Replacements in a nanobody against a DUF2577 domain-containing protein

The target is a DUF2577 domain-containing protein from Lysinibacillus fusiformis, possibly one domain of it.

Target sequence: MMFKERENVKSEFIVVGKVLQTAPLKVADGAEISVDEGDELIVTKTIKTLIQSGELKIDDKVLMISDNGKYAAIDKVV

Starting nanobody, numbered sequentially from its first residue: QVQLQESGGGLVQAGGSLRLSCAASEHLDSLGTLGWFRQAPGKEREFVAAIVLLIDNTYYADSVKGRFTISRDNAKRTQYLQMSSLKPEDTAVYYCAAIRRNLISKSPELFAYWGQGTQVTVSS

This is the structural model for those sequences.
């Protein structure tokens, strides 16, 4: 929806990212954006556990919430 | 920059079938989410169906679930919408749309690229 002046612009998205590296976690959002764990990418305990167990690998897919260039990585997508 | 071109619209009797095509100017894997929307006269553009290409996951509006199916042919850079059990309320201009992120959304304002539309008319 194109917002009129003074309406909030929708900025929260559910996106599927691709794991580029796991230590530290780096995830691609499409072809042109990648984010590293830290100020711009927070992770759930589930993601941390998958990294520590080796169950999250390069090229795996992760469900994320994106908001104004900041991300939360929620869980691995099969 | 990506150009989308719909084809396959036309007049069909209720209960009939029609397949729409959406040809892209680049390989489909360089796109993130491909969707179909429709707009009937006097109504807002509404979501029909989409596929999130990175995970090959499809999702549909409730009004078309079980009757419409998305498929694709990567070699032809073309997405298809197979419509069956068509009803007069399916009458609309159908649009192919895309965004370069693998978004899971039904909101037309999040899609950046649009085709010109193809008319589907279902007679009673």
């Amino acid at each position: 929806m194109m917002f009129k002046e003074r309406e909030n612009v929708k900025s929260e998205f559910i996106v599927v990212g691709k794991v580029l590296q796991t230590a530290p976690l780096k995830v691609a959002d499409g072809a042109e954006i990648s984010v590293d764990e830290g100020d711009e990418l927070i992770v759930t305990k589930t993601i941390k556990t998958l990294i520590q167990s080796g169950e999250l690998k390069i090229d795996d897919k992760v469900l994320m919430i994106s908001d104004n260039g900041k991300y939360a990585a929620i869980d691995k997508v099969v | 920059q990506v150009q989308l071109q719909e084809s396959g619209g036309g007049l069909v009797q209720a209960g009939g079938s029609l397949r729409l095509s959406c040809a892209a100017s680049e390989h489909l894997d360089s796109l993130g989410t491909l969707g179909w929307f429709r707009q009937a006269p006097g109504k807002e553009r509404e979501f029909v169906a989409a596929i999130v290409l990175l995970i090959d996951n499809t999702y549909y509006a409730d009004s078309v679930k079980g009757r419409f199916t998305i498929s694709r042919d990567n070699a032809k850079r073309t997405q298809y919408l197979q419509m069956s059990s068509l009803k007069p309320e399916d009458t609309a201009v159908y649009y192919c749309a895309a965004i370069r992120r693998n978004l899971i959304s039904k909101s037309p304002e999040l899609f950046a690229y649009w085709g010109q539309g193809t008319q589907v008319t279902v007679s009673s």

Structures and outcomes here are computed, not measured: a calculation, not an experiment, judged whether each replacement strengthens, weakens or preserves binding.

Q: The baseline is the best design so far, at this point the starting nanobody. The first trial makes the replacement E109M in its third binding loop, CDR3. Glu109 has no lasting contact with the target. What happens when its negative charge gives way to a greasy side chain?

A: Predicted binding is essentially unchanged, and the baseline stays as it is. Met109 finds no steady partner on the target either. A likely reason is that a side chain standing clear of the target has little to gain or lose there.

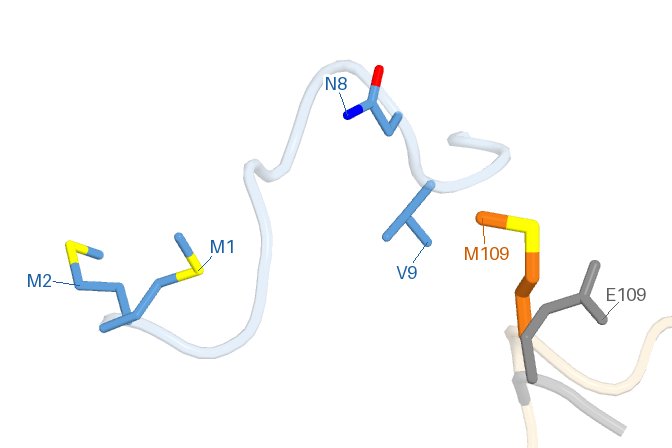
E109M, with the old side chain gray, the new one orange and the target's Met1, Met2, Asn8 and Val9 blue. Throughout, dashed lines are the polar contacts of just the one model drawn; the text follows the consensus of the predictions, so the two can differ.

Q: The next trial moves to the second binding loop, CDR2, with L54P. In the baseline, Leu54 lies against the target's Val16, Lys18 and Lys61. How does proline do in its place?

A: The replacement is predicted to be harmful, and the baseline is kept. The model does not settle on a reliable placement for Pro54, so no new contacts can be named. Proline is smaller and more rigid than leucine, which may leave it less able to cover this patch.

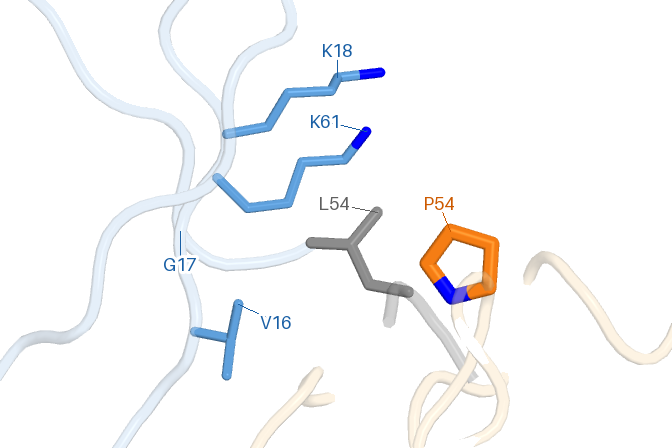
L54P, laid onto the earlier design's pose, near the target's Val16, Gly17, Lys18 and Lys61.

Q: L54Q puts a side chain of roughly leucine's size at the same position, but a polar one. Leu54 still rests on the target's Val16, Lys18 and Lys61. Does the polarity matter?

A: Computed binding goes down, so Leu54 stays in the baseline. Gln54 has no dependable modelled position. The probable cost is the loss of a greasy surface beside Val16 and the carbon chains of the two lysines.

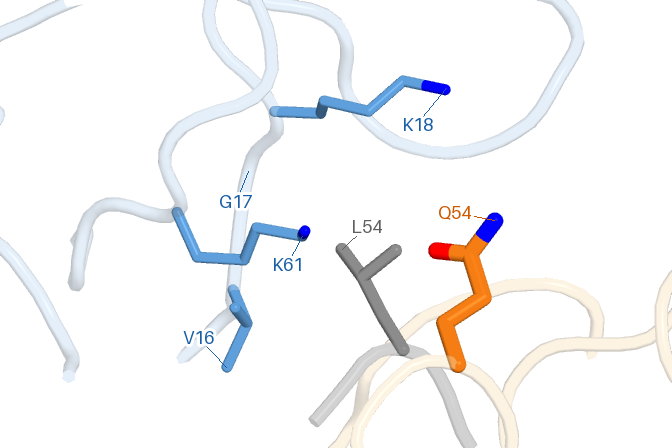
L54Q, laid onto the earlier design's pose, near the target's Val16, Gly17, Lys18 and Lys61.

Q: Two replacements arrive together in this trial: I55V in CDR2 and R100L in CDR3. Ile55 packs against the target's Val16, Lys61 and Val77, while Arg100 only grazes Gly30. What does the pair do?

A: Predicted binding is reduced, and neither replacement is carried forward. Neither Val55 nor Leu100 is placed with confidence. The pair removes both some greasy bulk and a positive charge, and this trial cannot say which loss counts for more.

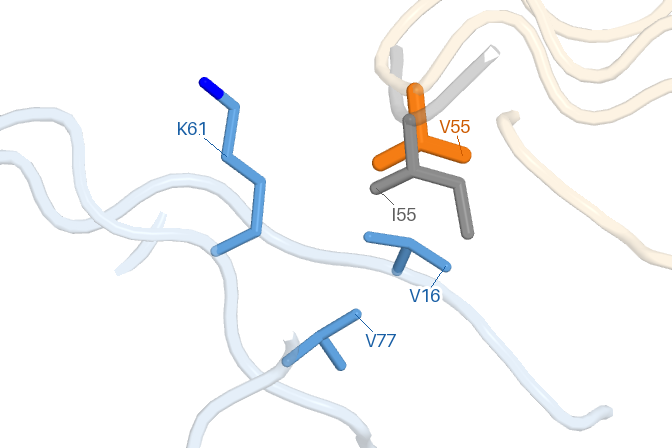
I55V, near the target's Val16, Lys61 and Val77.

Q: R101Y changes a busier CDR3 residue. Arg101 packs on the target's Phe13, forms a salt bridge with Asp29 and hydrogen-bonds to Ser66. Can tyrosine, large and aromatic but uncharged, take over?

A: It is predicted to be harmful, and Arg101 remains in the baseline. The model offers no trustworthy position for Tyr101. The simplest inference is that tyrosine has no positive charge with which to answer Asp29.

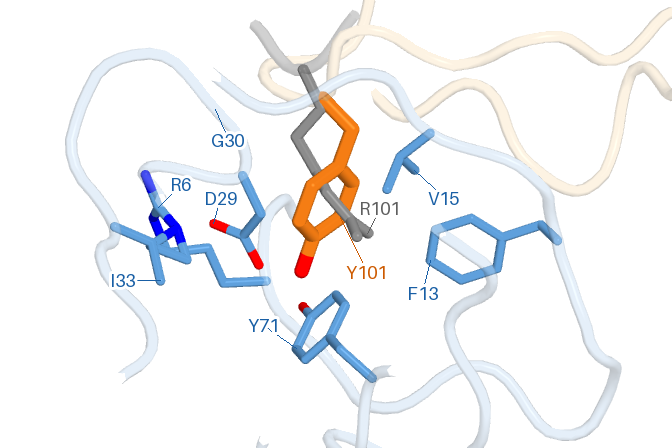
R101Y, near the target's Arg6, Phe13, Val15, Asp29, Gly30, Ile33 and Tyr71.

Q: L110A trims a residue near the end of CDR3. Leu110 packs on the target's Phe13. What follows when most of that side chain is removed?

A: Computed binding goes up, and the design with Ala110 becomes the baseline. The smaller residue still packs on Phe13. This suggests that leucine's extra bulk is not needed here, though the contacts alone do not show why less is better.

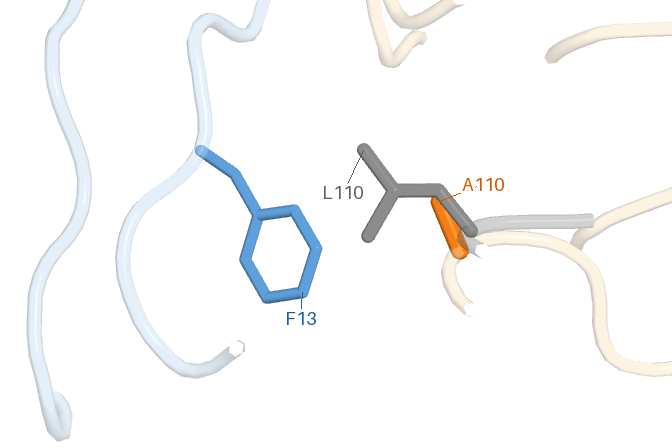
L110A, near the target's Phe13.

Q: N102L replaces a polar CDR3 residue with a greasy one. The backbone of Asn102 hydrogen-bonds with the backbone of the target's Val16, and the residue also packs on Val16. Does leucine suit this spot?

A: The replacement is predicted to be strongly harmful, and the baseline keeps Asn102. Leu102 has no reliable modelled placement. Since the hydrogen bond comes from the backbone, its loss is not an obvious result of a new side chain; perhaps a bulkier, greasy group simply fits poorly here.

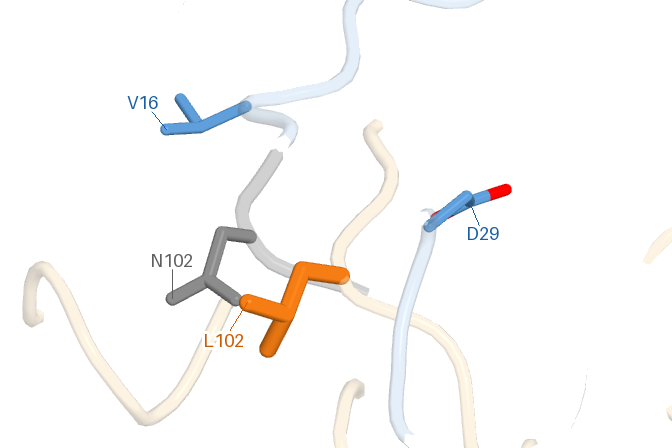
N102L, near the target's Val16 and Asp29.

Q: R100G now tests Arg100 by itself. In the baseline this CDR3 residue makes only light contact with the target's Gly30 and Ala31. Is so slight a contact worth keeping?

A: Predicted binding is reduced, so Arg100 stays. Gly100 makes no lasting contact with the target. Glycine lacks the arginine's positive charge, which may matter because the acidic Glu32 comes directly after Ala31 in the target.

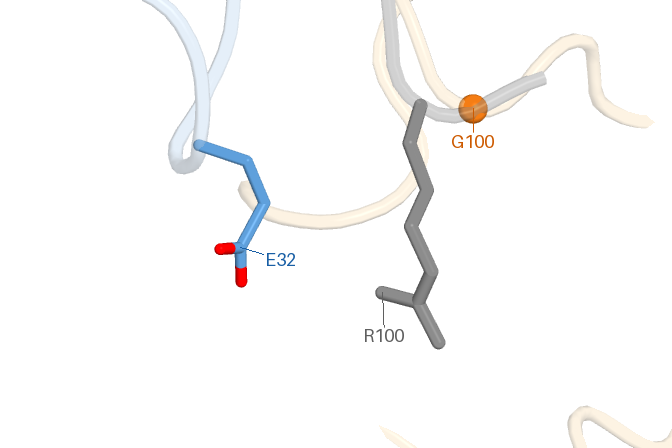
R100G, near the target's Glu32.

Q: Two neighbours in CDR2 change at once: L54V and I55T. Leu54 covers the target's Val16, Lys18 and Lys61, and Ile55 packs on Val16, Lys61 and Val77. How does the smaller pair perform?

A: Computed binding goes down sharply, and both original residues are retained. Neither Val54 nor Thr55 is confidently positioned. Together the two replacements shrink the greasy surface facing this patch, a plausible cause, but their separate shares are unknown.

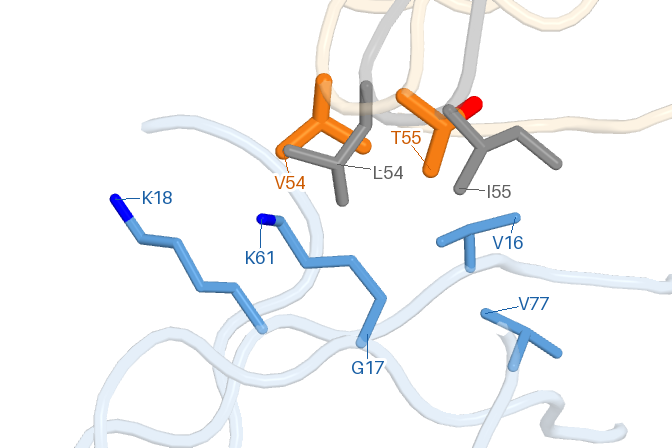
L54V and I55T, near the target's Val16, Gly17, Lys18, Lys61 and Val77.

Q: This trial pairs N102V with I104V in CDR3. The backbones of Asn102 and Ile104 hydrogen-bond with those of the target's Val16 and Ile14 respectively, and each residue also packs on its partner. What do two valines do?

A: The pair is predicted to be severely harmful, and the baseline is unchanged. The model has no firm position for either valine. Asparagine's polarity is lost, as it was with leucine at 102, and Ile104 loses a little bulk; the trial does not separate the two effects.

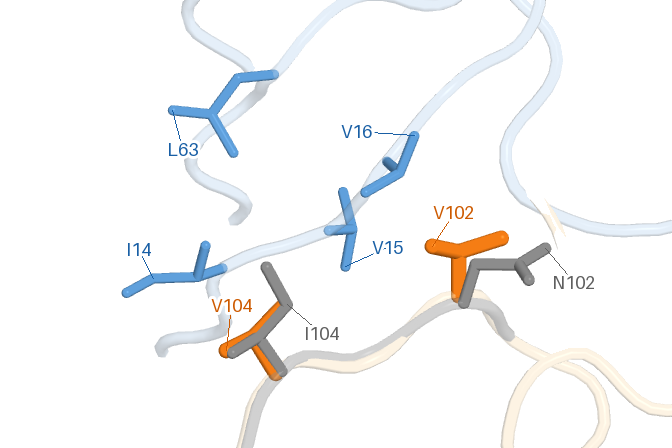
N102V and I104V, laid onto the earlier design's pose, near the target's Ile14, Val15, Val16 and Leu63.

Q: L54F returns to CDR2 with a larger, aromatic side chain. Leu54 still packs on the target's Val16, Lys18 and Lys61. Does phenylalanine cover them better?

A: Predicted binding is reduced, and Leu54 is kept. Phe54 is not placed reliably. Phenylalanine is both greasy and larger than leucine, so loss of greasiness cannot be the cause, and the contacts offer no clear explanation.

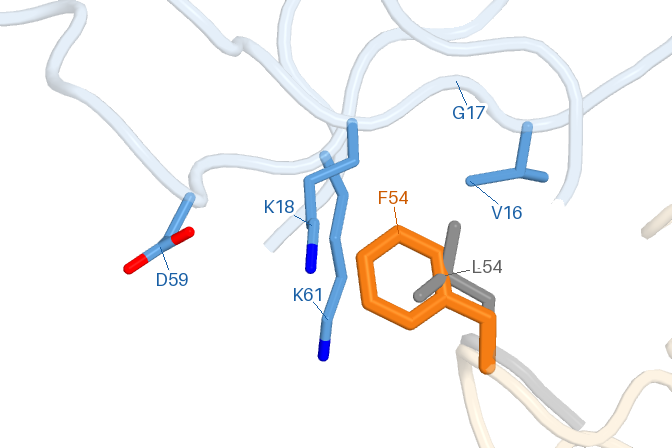
L54F, near the target's Val16, Gly17, Lys18, Asp59 and Lys61.

Q: L103F brings the same kind of exchange to CDR3. Leu103 packs on the target's Phe13 and Val15. Would an aromatic ring be a good partner for Phe13?

A: It is predicted to be strongly harmful, and the baseline still carries Leu103. No confident arrangement emerges for Phe103. The ring may be too bulky for the space that leucine fills.

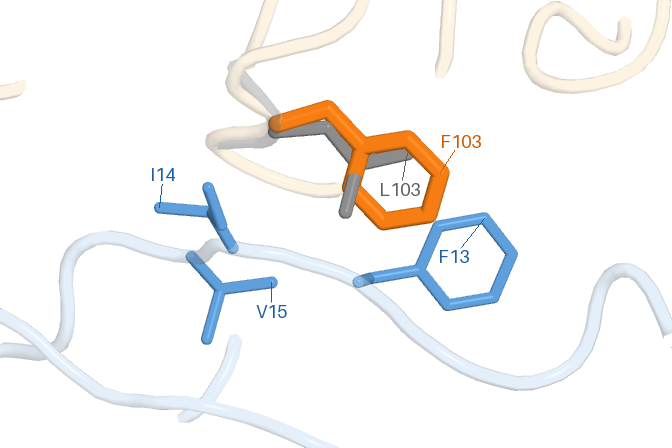
L103F, laid onto the earlier design's pose, near the target's Phe13, Ile14 and Val15.

Q: L103I keeps the size and greasiness of the side chain and changes only its branching. Leu103 touches the target's Phe13 and Val15. Can so small a difference register?

A: Computed binding goes up, and Ile103 enters the baseline. Ile103 packs on Phe13, without the steady Val15 contact, while the binder's Arg101 gains packing on Phe13. Isoleucine's shape may suit the site better, though the contact changes are too small to prove it.

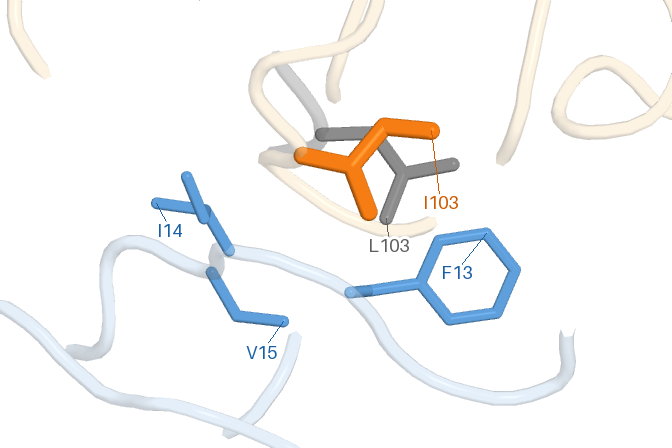
L103I, near the target's Phe13, Ile14 and Val15.

Q: I103Y starts from that new baseline, where Ile103 packs on the target's Phe13. Tyrosine adds a ring and a polar hydroxyl group. How is it received?

A: Predicted binding is greatly reduced, and Ile103 stays. The modelled position of Tyr103 cannot be relied on. As with phenylalanine here, excess bulk is the likeliest problem.

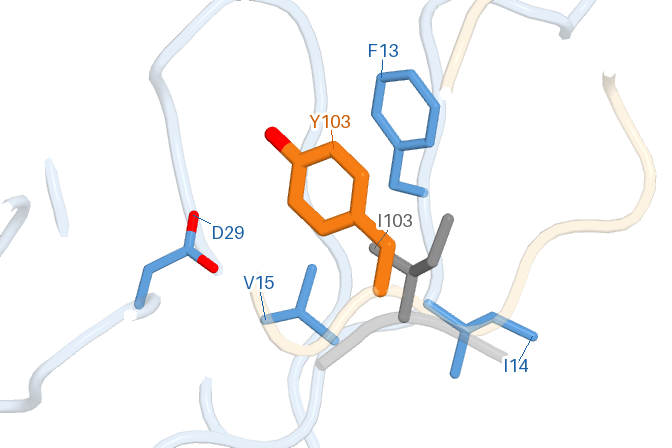
I103Y, near the target's Phe13, Ile14, Val15 and Asp29.

Q: I103M offers a greasy side chain that is longer and unbranched. The baseline's Ile103 packs on the target's Phe13. Does the extra reach pay?

A: The replacement is predicted to be harmful, and the baseline does not change. Met103 does touch both Phe13 and Val15, but contacts weaken elsewhere: Leu54 no longer packs on Gly17, Arg101 on Asp29, or Ala110 on Phe13. The longer side chain may gain its own contact at its neighbours' expense.

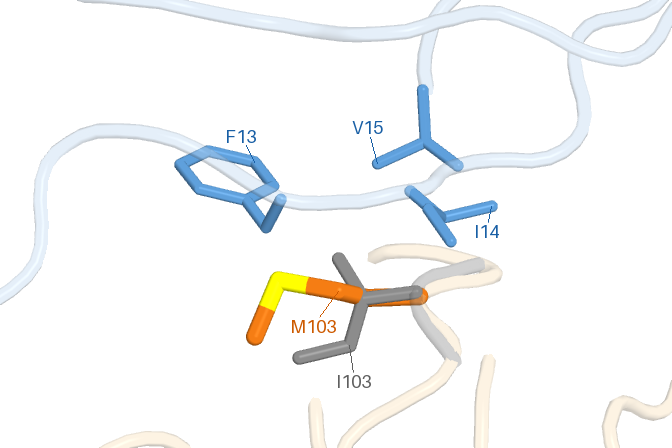
I103M, near the target's Phe13, Ile14 and Val15.

Q: This trial combines L54W in CDR2 with I99N in CDR3. Leu54 packs on the target's Val16, Gly17, Lys18 and Lys61, while Ile99 has no steady target contact. What does the combination do?

A: The pair is predicted to be helpful, and both replacements join the baseline. Trp54 keeps all of Leu54's partners and adds Ala28 and Gly30. Ile104 gains packing on Val16, Arg101 loses its packing on Phe13, and Asn99 still touches nothing steadily. Tryptophan's broad, greasy surface probably helps, but I99N came with it, so the credit cannot be assigned.

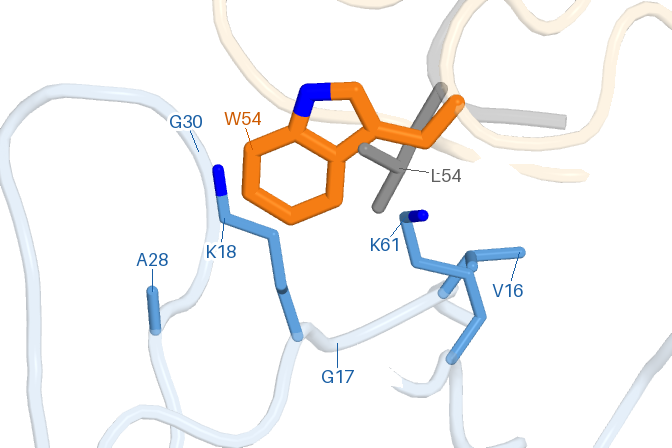
L54W, near the target's Val16, Gly17, Lys18, Ala28, Gly30 and Lys61.

That baseline is the overall best design, carrying L54W, I99N, L103I and L110A. It is predicted to bind far better than the starting nanobody, with moderate confidence in its modelled interface.

Final nanobody sequence: QVQLQESGGGLVQAGGSLRLSCAASEHLDSLGTLGWFRQAPGKEREFVAAIVLWIDNTYYADSVKGRFTISRDNAKRTQYLQMSSLKPEDTAVYYCAANRRNIISKSPEAFAYWGQGTQVTVSS

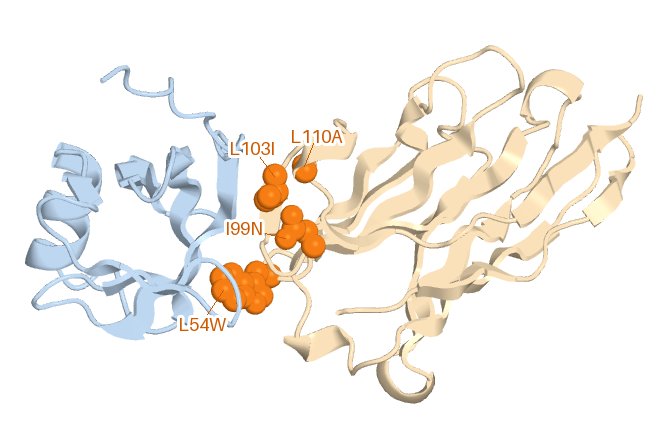
The whole final complex, with the target pale blue, the binder pale orange and the side chains that differ from the start shown as orange spheres.

What does this target want from a binder? The predictions favor a broad, greasy residue at position 54, over the target's Val16, Gly17, Lys18 and Lys61. Tryptophan did well there, though only alongside I99N; proline, glutamine and phenylalanine did not, so size or greasiness alone is no guarantee. Ile55 beside it is best kept, with some doubt, because it was changed only in pairs.

Positions 100 and 101 favor arginine, facing the target's acidic Glu32 and Asp29. In the final model both form salt bridges, and uncharged replacements at either position fared worse, although R100L was tried only together with I55V.

Asn102 and Ile104 line up with the target's Val16 and Ile14 through backbone hydrogen bonds. The predictions favor leaving Asn102 alone and avoiding greasy replacements there; Ile104 was changed only together with it, so its own needs are less certain.

Against the target's Phe13, the predictions favor compact greasy residues: isoleucine at 103 and alanine at 110. At 103, avoid aromatic rings and the longer methionine. Position 109, away from the steady contacts, tolerated the one replacement tried.